The target is the MurNAc-LAA domain-containing protein from Macellibacteroides fermentans, and the binder is a 63-residue minibinder.

Target sequence: MRKIYLIAGHNLTKSGFGTGANGFLNEAVEAIHLRDEISREMERLGVTPIRDCNTDSLNSVISWLRSKVCKKDILVDIHFNASASASANGTEVVLPNYYNAEERIIAEKLLSTITDTMGTKSRGIKTEKDTAVGTIGILNKPDCNNILLEICFITNQQDVSLYRQSSSFLAINIANILVQLSTDLK
Starting binder sequence: MDFAERLIRDDELFERFAARMDDEQRDFLRNRYREARDDETSRRRLYRMLSLYLPYRGRFFFR

Structure prediction before any mutation:
Amino acid sequence: MRKIYLIAGHNLTKSGFGTGANGFLNEAVEAIHLRDEISREMERLGVTPIRDCNTDSLNSVISWLRSKVCKKDILVDIHFNASASASANGTEVVLPNYYNAEERIIAEKLLSTITDTMGTKSRGIKTEKDTAVGTIGILNKPDCNNILLEICFITNQQDVSLYRQSSSFLAINIANILVQLSTDLK
Amino acid sequence: MDFAERLIRDDELFERFAARMDDEQRDFLRNRYREARDDETSRRRLYRMLSLYLPYRGRFFFR
Repeated sequence: MRKIYLIAGHNLTKSGFGTGANGFLNEAVEAIHLRDEISREMERLGVTPIRDCNTDSLNSVISWLRSKVCKKDILVDIHFNASASASANGTEVVLPNYYNAEERIIAEKLLSTITDTMGTKSRGIKTEKDTAVGTIGILNKPDCNNILLEICFITNQQDVSLYRQSSSFLAINIANILVQLSTDLK
Repeated sequence: MDFAERLIRDDELFERFAARMDDEQRDFLRNRYREARDDETSRRRLYRMLSLYLPYRGRFFFR
């Protein structure tokens, strides 16, 4: 069976404050919450995902992943988007610039699962080049199947409302997909 | 016809299913069902969402 790595974007300070973007929610705090909800539901289904530490730096998380992952494993990095424009909305998935067919299939399943469950707009599948920074270490340095989720815009009131209302269904449905992917080897 | 498809086509069955949920889940499902009545895209999304949910949770609730 292939391992599932669940990573929460950004981190907490030692004092427990969330880093990352802010809006109606804090990105790091909510990414940790969603990661842990998905993990709990996956454990109920008999698959224990491997989670990052809440206070580790990005470089520490990447170094740890590079030392642990196998090529067949799946890494899901959970983020929330933000914009200076309050009207920016929707769900997107970001892949490595040179993604493979399996990464594309996983991204399509996760994107549709999230948008179908939450009712958010789909912003589609992007690559690192589509982002402001152009390269994303968590996507291109660990040697496995790498997927980054942007669940919704925490700066958009409707997106946050949809996320809050659907969160129990969302965690269950993402967990179901990840368990299927962990056990469906070809 | 699978159970997810039955749920989205039958008002009384859907309400019985939703009634088993907590208040927040039930309100969410009712809103999604309302949207699905006249919008094919919303209906297909609800179907796919329920199709994922039911095999793992429905087995526990309907045995």

Every structure and every outcome described here is computed, not measured, so real binding could turn out differently.

The first variant carries Q25I, S42E, R57L and R63L. In the starting design, Gln25 on helix 3 hydrogen-bonds to target Ser168 and rests on Phe169. Arg57 on helix 4 forms a salt bridge with Glu41 and lies against Ile172, with the like charge of Arg44 nearby. Ser42 and Arg63 have no steady contact. The variant ranks far lower in the predictions, and the model finds no reliable placement for it on the target. Leucine at 57 cannot pair with Glu41, which may contribute, but four substitutions arrive together and none can be singled out. The starting design remains the best so far.

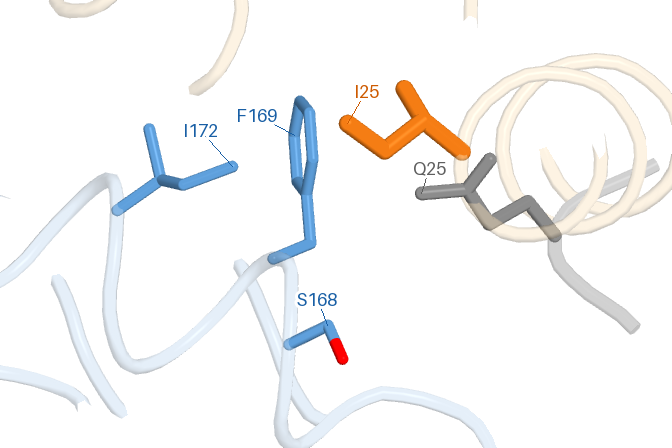
Close-up of Q25I, with the old side chain in gray, the new one in orange and target residues Ser168, Phe169 and Ile172 in blue. In every panel, a dashed line is a polar contact in that particular model; the text goes by what most predictions agree on, which may be fewer bonds.

The next variant combines R32E, R48M, L52V and Y53R. Arg32, on helix 3, hydrogen-bonds to the backbone of target Asp116 and Thr117. The other three sit on helix 4: Arg48 makes a salt bridge with Asp116, Leu52 nestles among Thr113, Asn173 and Ile177, and Tyr53 covers Phe169 and Ile172. By the model, this variant is far less likely to bind, and its position on the target is lost. Two of the changes weaken the positive charge facing Asp116, one even placing a negative charge there, which is a plausible cause. The starting design is kept.

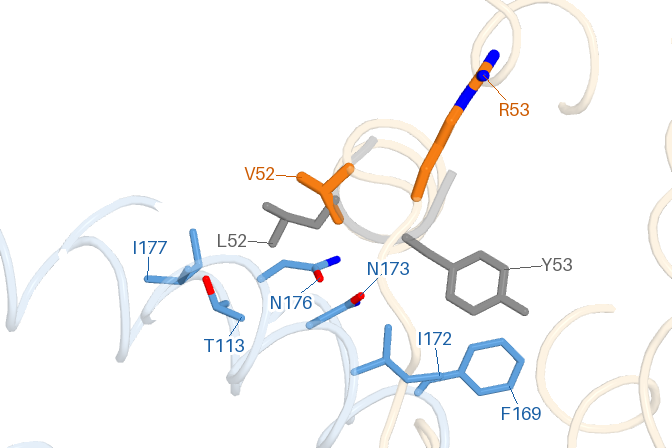
Close-up of L52V and Y53R, laid onto the earlier design's pose, with target residues Thr113, Phe169, Ile172, Asn173, Asn176 and Ile177.

Q25I returns in a variant with M49Y and Y53M. Met49 lies near the middle of the helix 4 contact, against Asp116, Thr117 and Phe169, and its backbone hydrogen-bonds to Asn173. Tyr53 touches Phe169 and Ile172, also with a backbone hydrogen bond to Asn173. The combination is predicted to be severely damaging, again with no dependable binding pose. Tyrosine is bulkier than methionine, so crowding at 49 is possible, though the other two substitutions could matter as much. Nothing is carried forward.

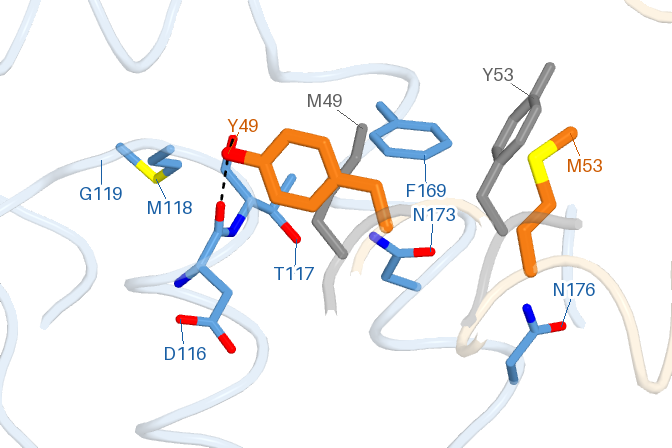
Close-up of M49Y and Y53M, with target residues Asp116, Thr117, Met118, Gly119, Phe169, Asn173 and Asn176.

Here F28Y, R32W, M49P and L52I are made together. Phe28, on helix 3, lies against target Gln165, Ser166 and Phe169, while Arg32, Met49 and Leu52 hold the contacts already described. This variant ranks far lower, and the model cannot say how it would dock. Proline is a poor fit inside a helix, so M49P may well disturb helix 4 itself. That leaves the effect of the milder L52I unknown, and the starting design still leads.

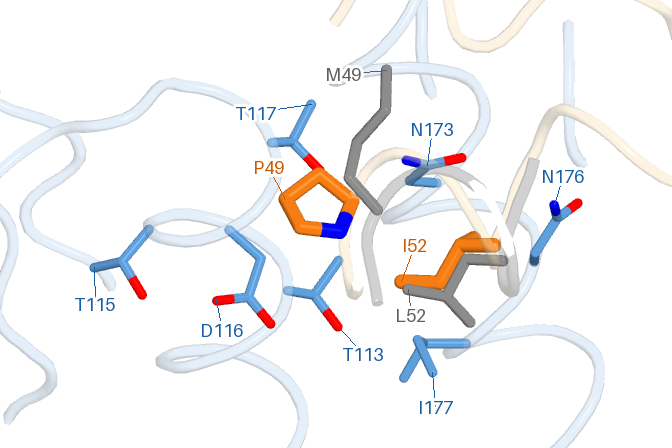
Close-up of M49P and L52I, laid onto the earlier design's pose, with target residues Thr113, Thr115, Asp116, Thr117, Asn173, Asn176 and Ile177.

A smaller variant pairs F28A with R32E, both on helix 3. Phe28 supplies an aromatic surface against Gln165, Ser166 and Phe169, and Arg32 holds the backbone of Asp116 and Thr117. The pair is predicted to be highly damaging, with no trustworthy arrangement at the interface. Alanine gives up most of the hydrophobic surface and glutamate reverses a charge beside Asp116; either loss could be responsible. The best design so far is unchanged.

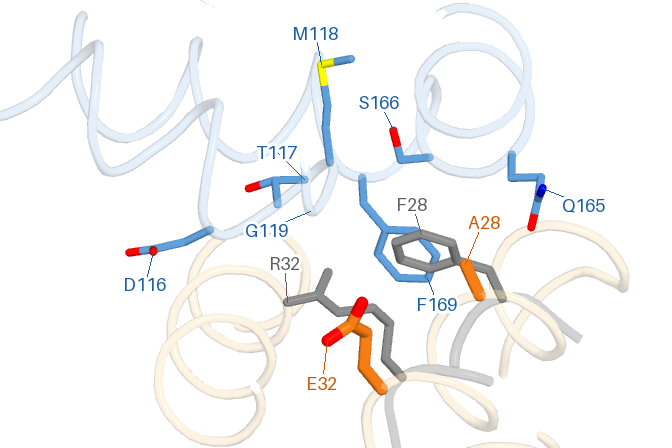
Close-up of F28A and R32E, laid onto the earlier design's pose, with target residues Asp116, Thr117, Met118, Gly119, Gln165, Ser166 and Phe169.

Q25W, F28S, R45N and Y53L come next. The new position is Arg45 on helix 4, which has a salt bridge with target Asp116, hydrogen bonds to the backbone of Thr115 and Thr120, and contact with Thr115, Asp116 and Gly119. The model rates this variant far less likely to bind and gives it no settled pose. Asparagine is neutral and cannot replace the salt bridge, a likely part of the problem, although three other contact residues change too. The starting design stays in front.

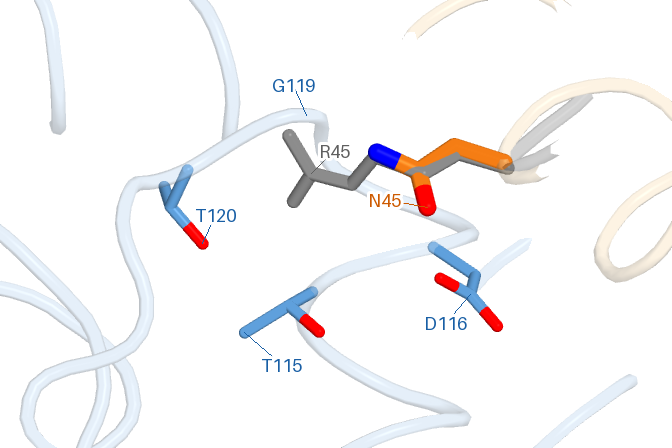
Close-up of R45N, laid onto the earlier design's pose, with target residues Thr115, Asp116, Gly119 and Thr120.

The following variant has I8V, N31W and L52I. Ile8, on helix 1, has no steady target contact, and Asn31, on helix 3, only grazes Gln165. Leu52 sits against Thr113, Asn173 and Ile177, with a backbone hydrogen bond to Asn176. This variant ranks higher and becomes the best design so far. Trp31 now lies against Leu162, and Ile52 keeps its earlier contacts while also touching Asn176. The large hydrophobic tryptophan probably adds useful surface, but the three substitutions are not separated. All three are carried forward.

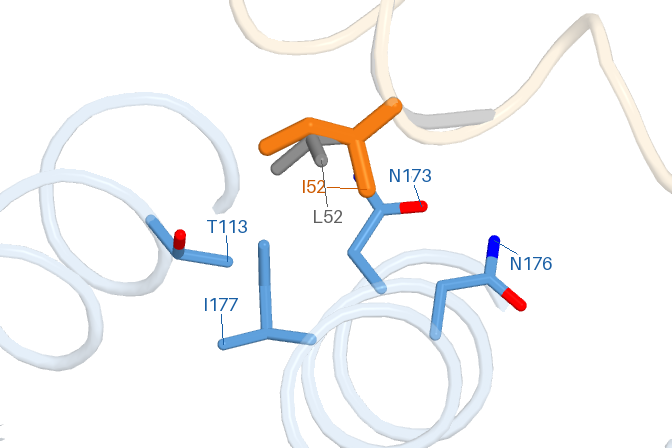
Close-up of L52I, with target residues Thr113, Asn173, Asn176 and Ile177.

On this new background, one variant brings L29F, R32I and R57L. Leu29, on helix 3, rests on target Phe169; Arg32 grips the backbone of Asp116 and Thr117; Arg57 pairs with Glu41. By the model, binding becomes far less likely and the pose dissolves. Isoleucine cannot form the side-chain hydrogen bonds that arginine makes at 32, and that may weigh heavily, but R57L also removes a charge pair. The previous best is retained.

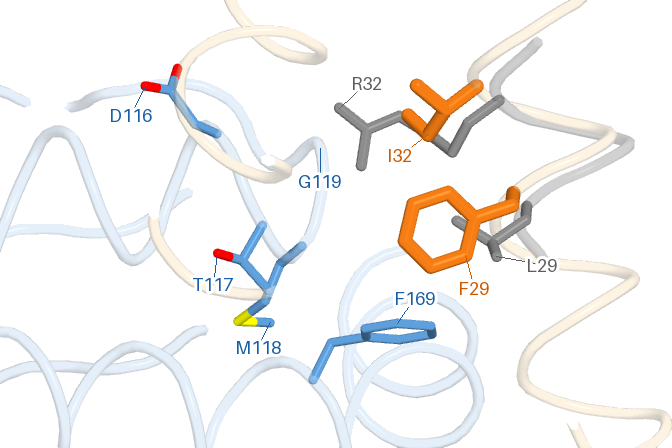
Close-up of L29F and R32I, laid onto the earlier design's pose, with target residues Asp116, Thr117, Met118, Gly119 and Phe169.

Another variant joins R32G, I52L and Y53F. I52L restores the original leucine, Y53F removes only a hydroxyl from the ring over Phe169 and Ile172, and R32G removes the whole side chain that reaches Asp116 and Thr117. The result ranks far lower, with no convincing placement on the target. Since the other two changes are small, the missing arginine is the likeliest culprit, though this remains an inference. The best design so far does not change.

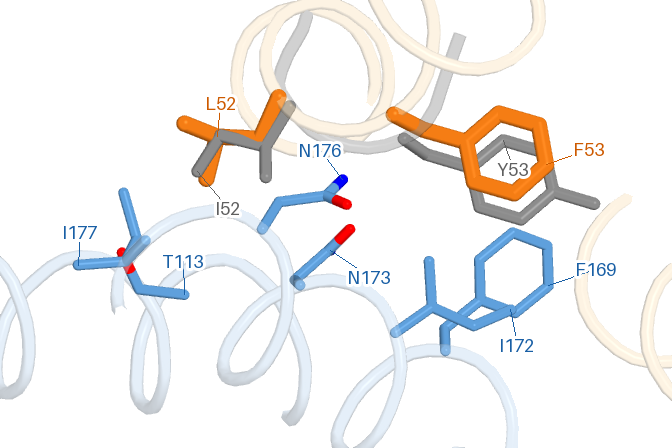
Close-up of I52L and Y53F, with target residues Thr113, Phe169, Ile172, Asn173, Asn176 and Ile177.

Now Q25I is paired with F60R. Gln25 still hydrogen-bonds to Ser168 and touches Phe169, while Phe60, near the end of helix 4, has no steady contact. The pair is predicted to be damaging, plainly but not drastically, and is not kept. The pose survives: Ile25 still rests on Phe169, the neighboring Glu24 picks up a hydrogen bond to Ser168, and Met21 loses its contact with Phe169. Arg60 touches nothing steadily. These mixed shifts do not clearly explain the drop.

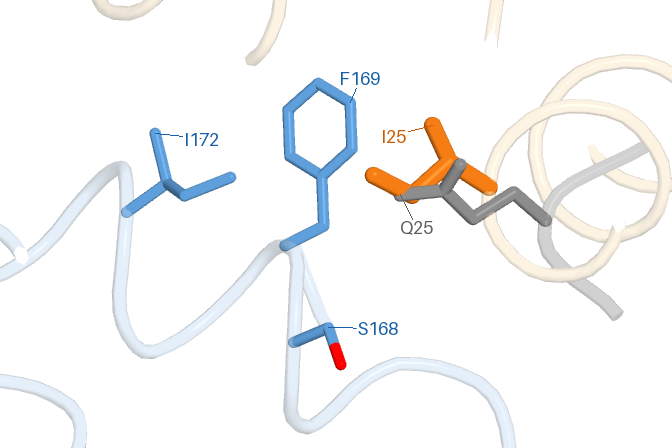
Close-up of Q25I, with target residues Ser168, Phe169 and Ile172.

F28Y, L29F, I52L and Y56I form the next variant. Phe28, Leu29 and Ile52 have their familiar contacts, and Tyr56 on helix 4 lies against target Leu45 and Asn176. The variant ranks far lower, even though its pose holds. Tyr28 gains a hydrogen bond to the backbone of Thr117, Phe29 stays on Phe169, Leu52 loses its touch on Asn176, and Ile56 adds Ile172. Contacts this well preserved do not account for so large a fall. The earlier design remains the reference.

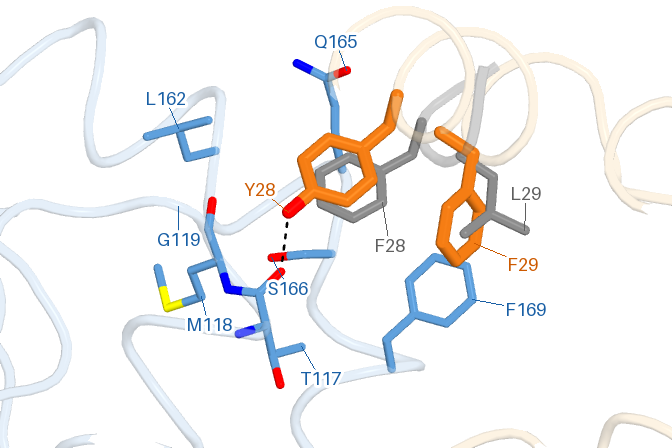
Close-up of F28Y and L29F, with target residues Thr117, Met118, Gly119, Leu162, Gln165, Ser166 and Phe169.

Y53F and F60R are then made as a pair. Tyr53 covers Phe169 and Ile172 and hydrogen-bonds through its backbone to Asn173; Phe60 remains without a steady partner. The pair is predicted to be tolerated, ranking about level, so the best design so far stays as it was. Phe53 keeps every contact, as might be expected when the aromatic ring is retained, and Arg60 finds no steady contact.

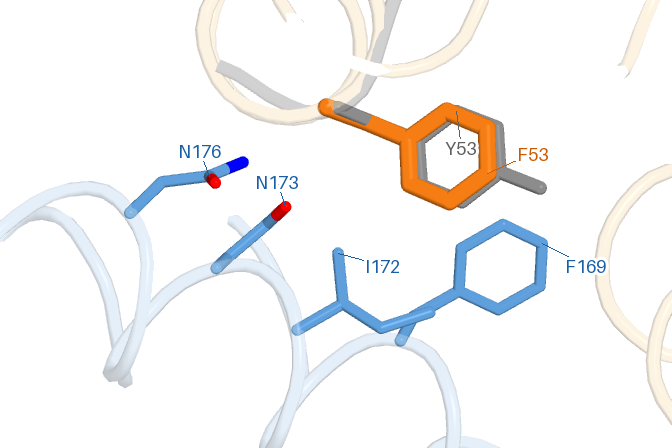
Close-up of Y53F, with target residues Phe169, Ile172, Asn173 and Asn176.

F60R appears once more, this time with P55D. Neither Pro55 nor Phe60, both on helix 4, has a steady target contact. The pair is predicted to be strongly advantageous and becomes the best design so far, so both substitutions are carried forward. Asp55 hydrogen-bonds to Asn176 and Gln180, and unchanged Arg59 gains a hydrogen bond to Asn176. Arg60 ends up near the like charge of Arg44. Aspartate's polarity suits these amide side chains, and because F60R brought no gain in its earlier pairings, P55D probably accounts for most of the improvement.

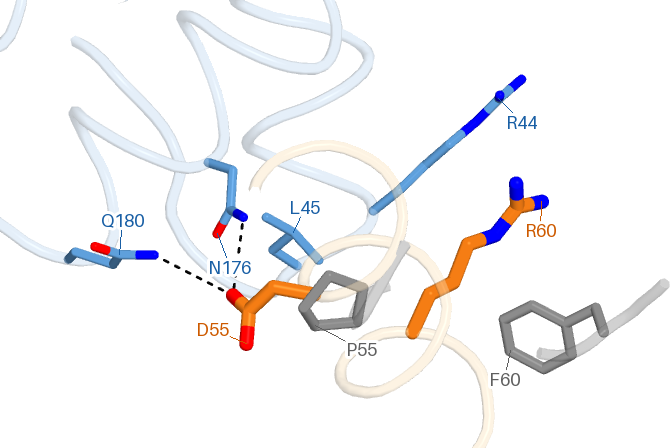
Close-up of P55D and F60R, with target residues Arg44, Leu45, Asn176 and Gln180.

A variant of that design carries E24Q, R45D and R63L. Glu24 only skims Arg164 and Gln165, Arg63 brushes Arg44, and Arg45 holds Asp116 and the nearby loop backbone. This variant is far less likely to bind, by the model. Gln24 gains a hydrogen bond to the backbone of Arg164 and Leu63 has no steady contact, while Asp45 now faces Asp116, negative against negative. That repulsion is the likeliest reason, and the substitutions are dropped.

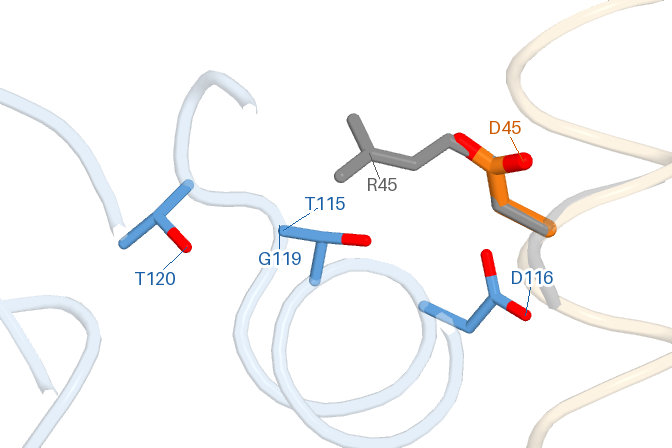
Close-up of R45D, with target residues Thr115, Asp116, Gly119 and Thr120.

R32I, D55V, Y56I and R60Y follow as a set. Arg32 and Asp55 hold their hydrogen bonds, and Arg60 sits near Arg44. Tyr56 by now hydrogen-bonds to Glu41 and touches Leu45, Ile172 and Asn176. The set is predicted to be severely damaging, leaving the docking undefined. Three of the changes replace hydrogen-bonding side chains with purely hydrophobic ones, a likely but unseparated cause. The best design so far keeps its place.

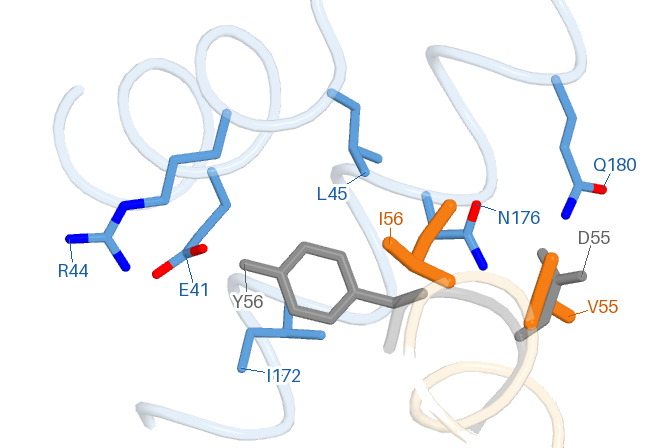
Close-up of D55V and Y56I, laid onto the earlier design's pose, with target residues Glu41, Arg44, Leu45, Ile172, Asn176 and Gln180.

In another variant, E24W, L29Y and R45S change a skimming residue, the leucine on Phe169 and the arginine at Asp116. It ranks far lower, although the pose is retained. Trp24 rests on Arg164 and Gln165, and Tyr56 additionally touches Glu41, but Tyr29 has no steady contact. Ser45 keeps only a hydrogen bond to Asp116. Short and uncharged, serine cannot form arginine's salt bridge, which probably costs more than the new contacts return. None of the three is kept.

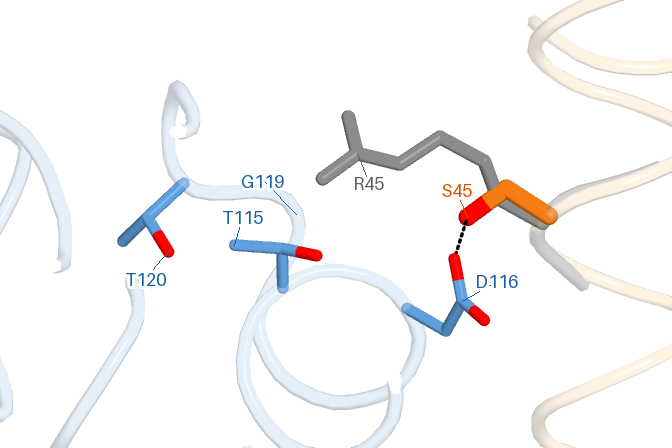
Close-up of R45S, with target residues Thr115, Asp116, Gly119 and Thr120.

E24D, Q25I, M49A and Y53F are made together on the same background. Glu24 merely skims the target, Gln25 bonds to Ser168 and touches Phe169, and Met49 and Tyr53 line the center of helix 4. The variant ranks higher and is the new best design so far, so all four are carried forward. Asp24 hydrogen-bonds to Ser168, Ile25 rests on Ser168 and Phe169, and Ala49 and Phe53 keep their predecessors' contacts. Phe28 reaches Met118, while Met21, Arg45 and Ile52 each lose one contact. Asp24 may make up for the polar contact lost at 25, but the gain belongs to the group.

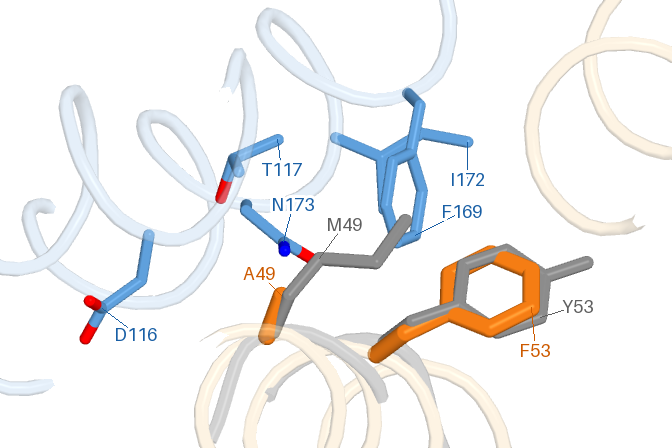
Close-up of M49A and Y53F, with target residues Asp116, Thr117, Phe169, Ile172 and Asn173.

I25L, F28I, R32N and R45H are tested on that design. Ile25 and Phe28 provide hydrophobic contact around Phe169, while Arg32 and Arg45 hold the stretch from Thr115 to Thr120. By the model, this variant is far less likely to bind, and no clear pose remains. Both arginines give way to smaller side chains with less positive charge, and an aromatic ring is lost as well, so the cause cannot be narrowed further. The previous best stands.

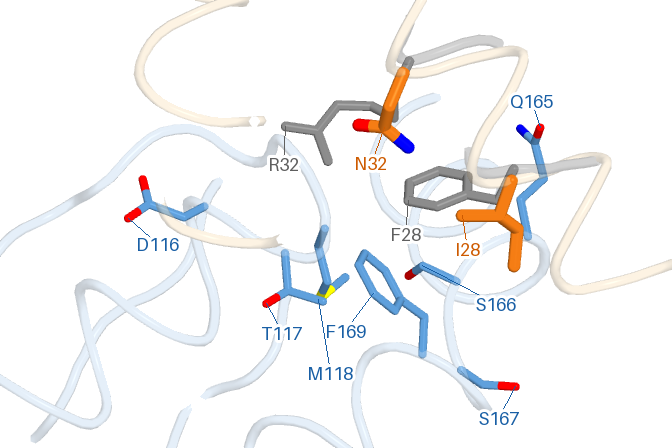
Close-up of F28I and R32N, laid onto the earlier design's pose, with target residues Asp116, Thr117, Met118, Gln165, Ser166, Ser167 and Phe169.

The overall best is therefore the design with E24D, Q25I, M49A and Y53F added to the earlier gains, and it is predicted to rank far above the start.

Final binder sequence: MDFAERLVRDDELFERFAARMDDDIRDFLRWRYREARDDETSRRRLYRALSIFLDYRGRRFFR

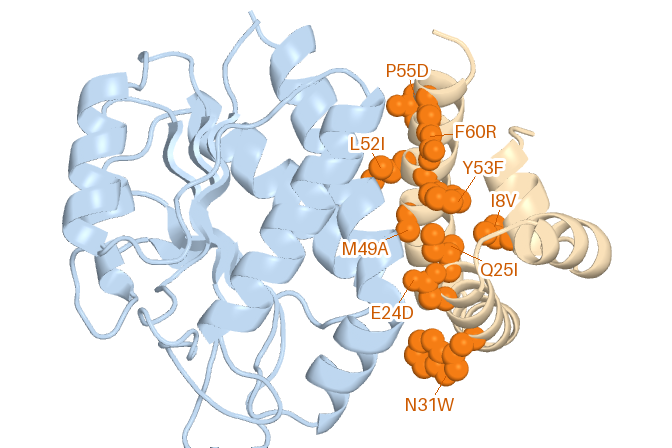
The whole final complex, with the target in pale blue, the binder in pale orange and the side chains that differ from the start as orange spheres.

Taken together, the predictions favor a binder that offers this target positive charge at one end of the site, a hydrophobic middle and polar groups beyond it. Arginines at 32, 45 and 48 face Asp116 and its neighbors. Every variant that replaces Arg32 or Arg45 falls far, as does the only one that changes Arg48, although always alongside other substitutions. Acidic, small or hydrophobic replacements there are best avoided.

Around Phe169, the predictions favor Phe28 and Leu29, since no variant altering either does well. Position 25 accepts isoleucine in the final context, with Asp24 beside it, but Q25I fares poorly in other combinations. Trp31 adds contact with Leu162. On helix 4, alanine works at 49, isoleucine at 52 and an aromatic ring at 53, whereas proline at 49 and arginine at 53 appear only in variants that fail. Farther along, Asp55 suits Asn176 and Gln180, and Tyr56 is worth keeping near Glu41 and Leu45. Arg60 looks tolerable rather than clearly helpful.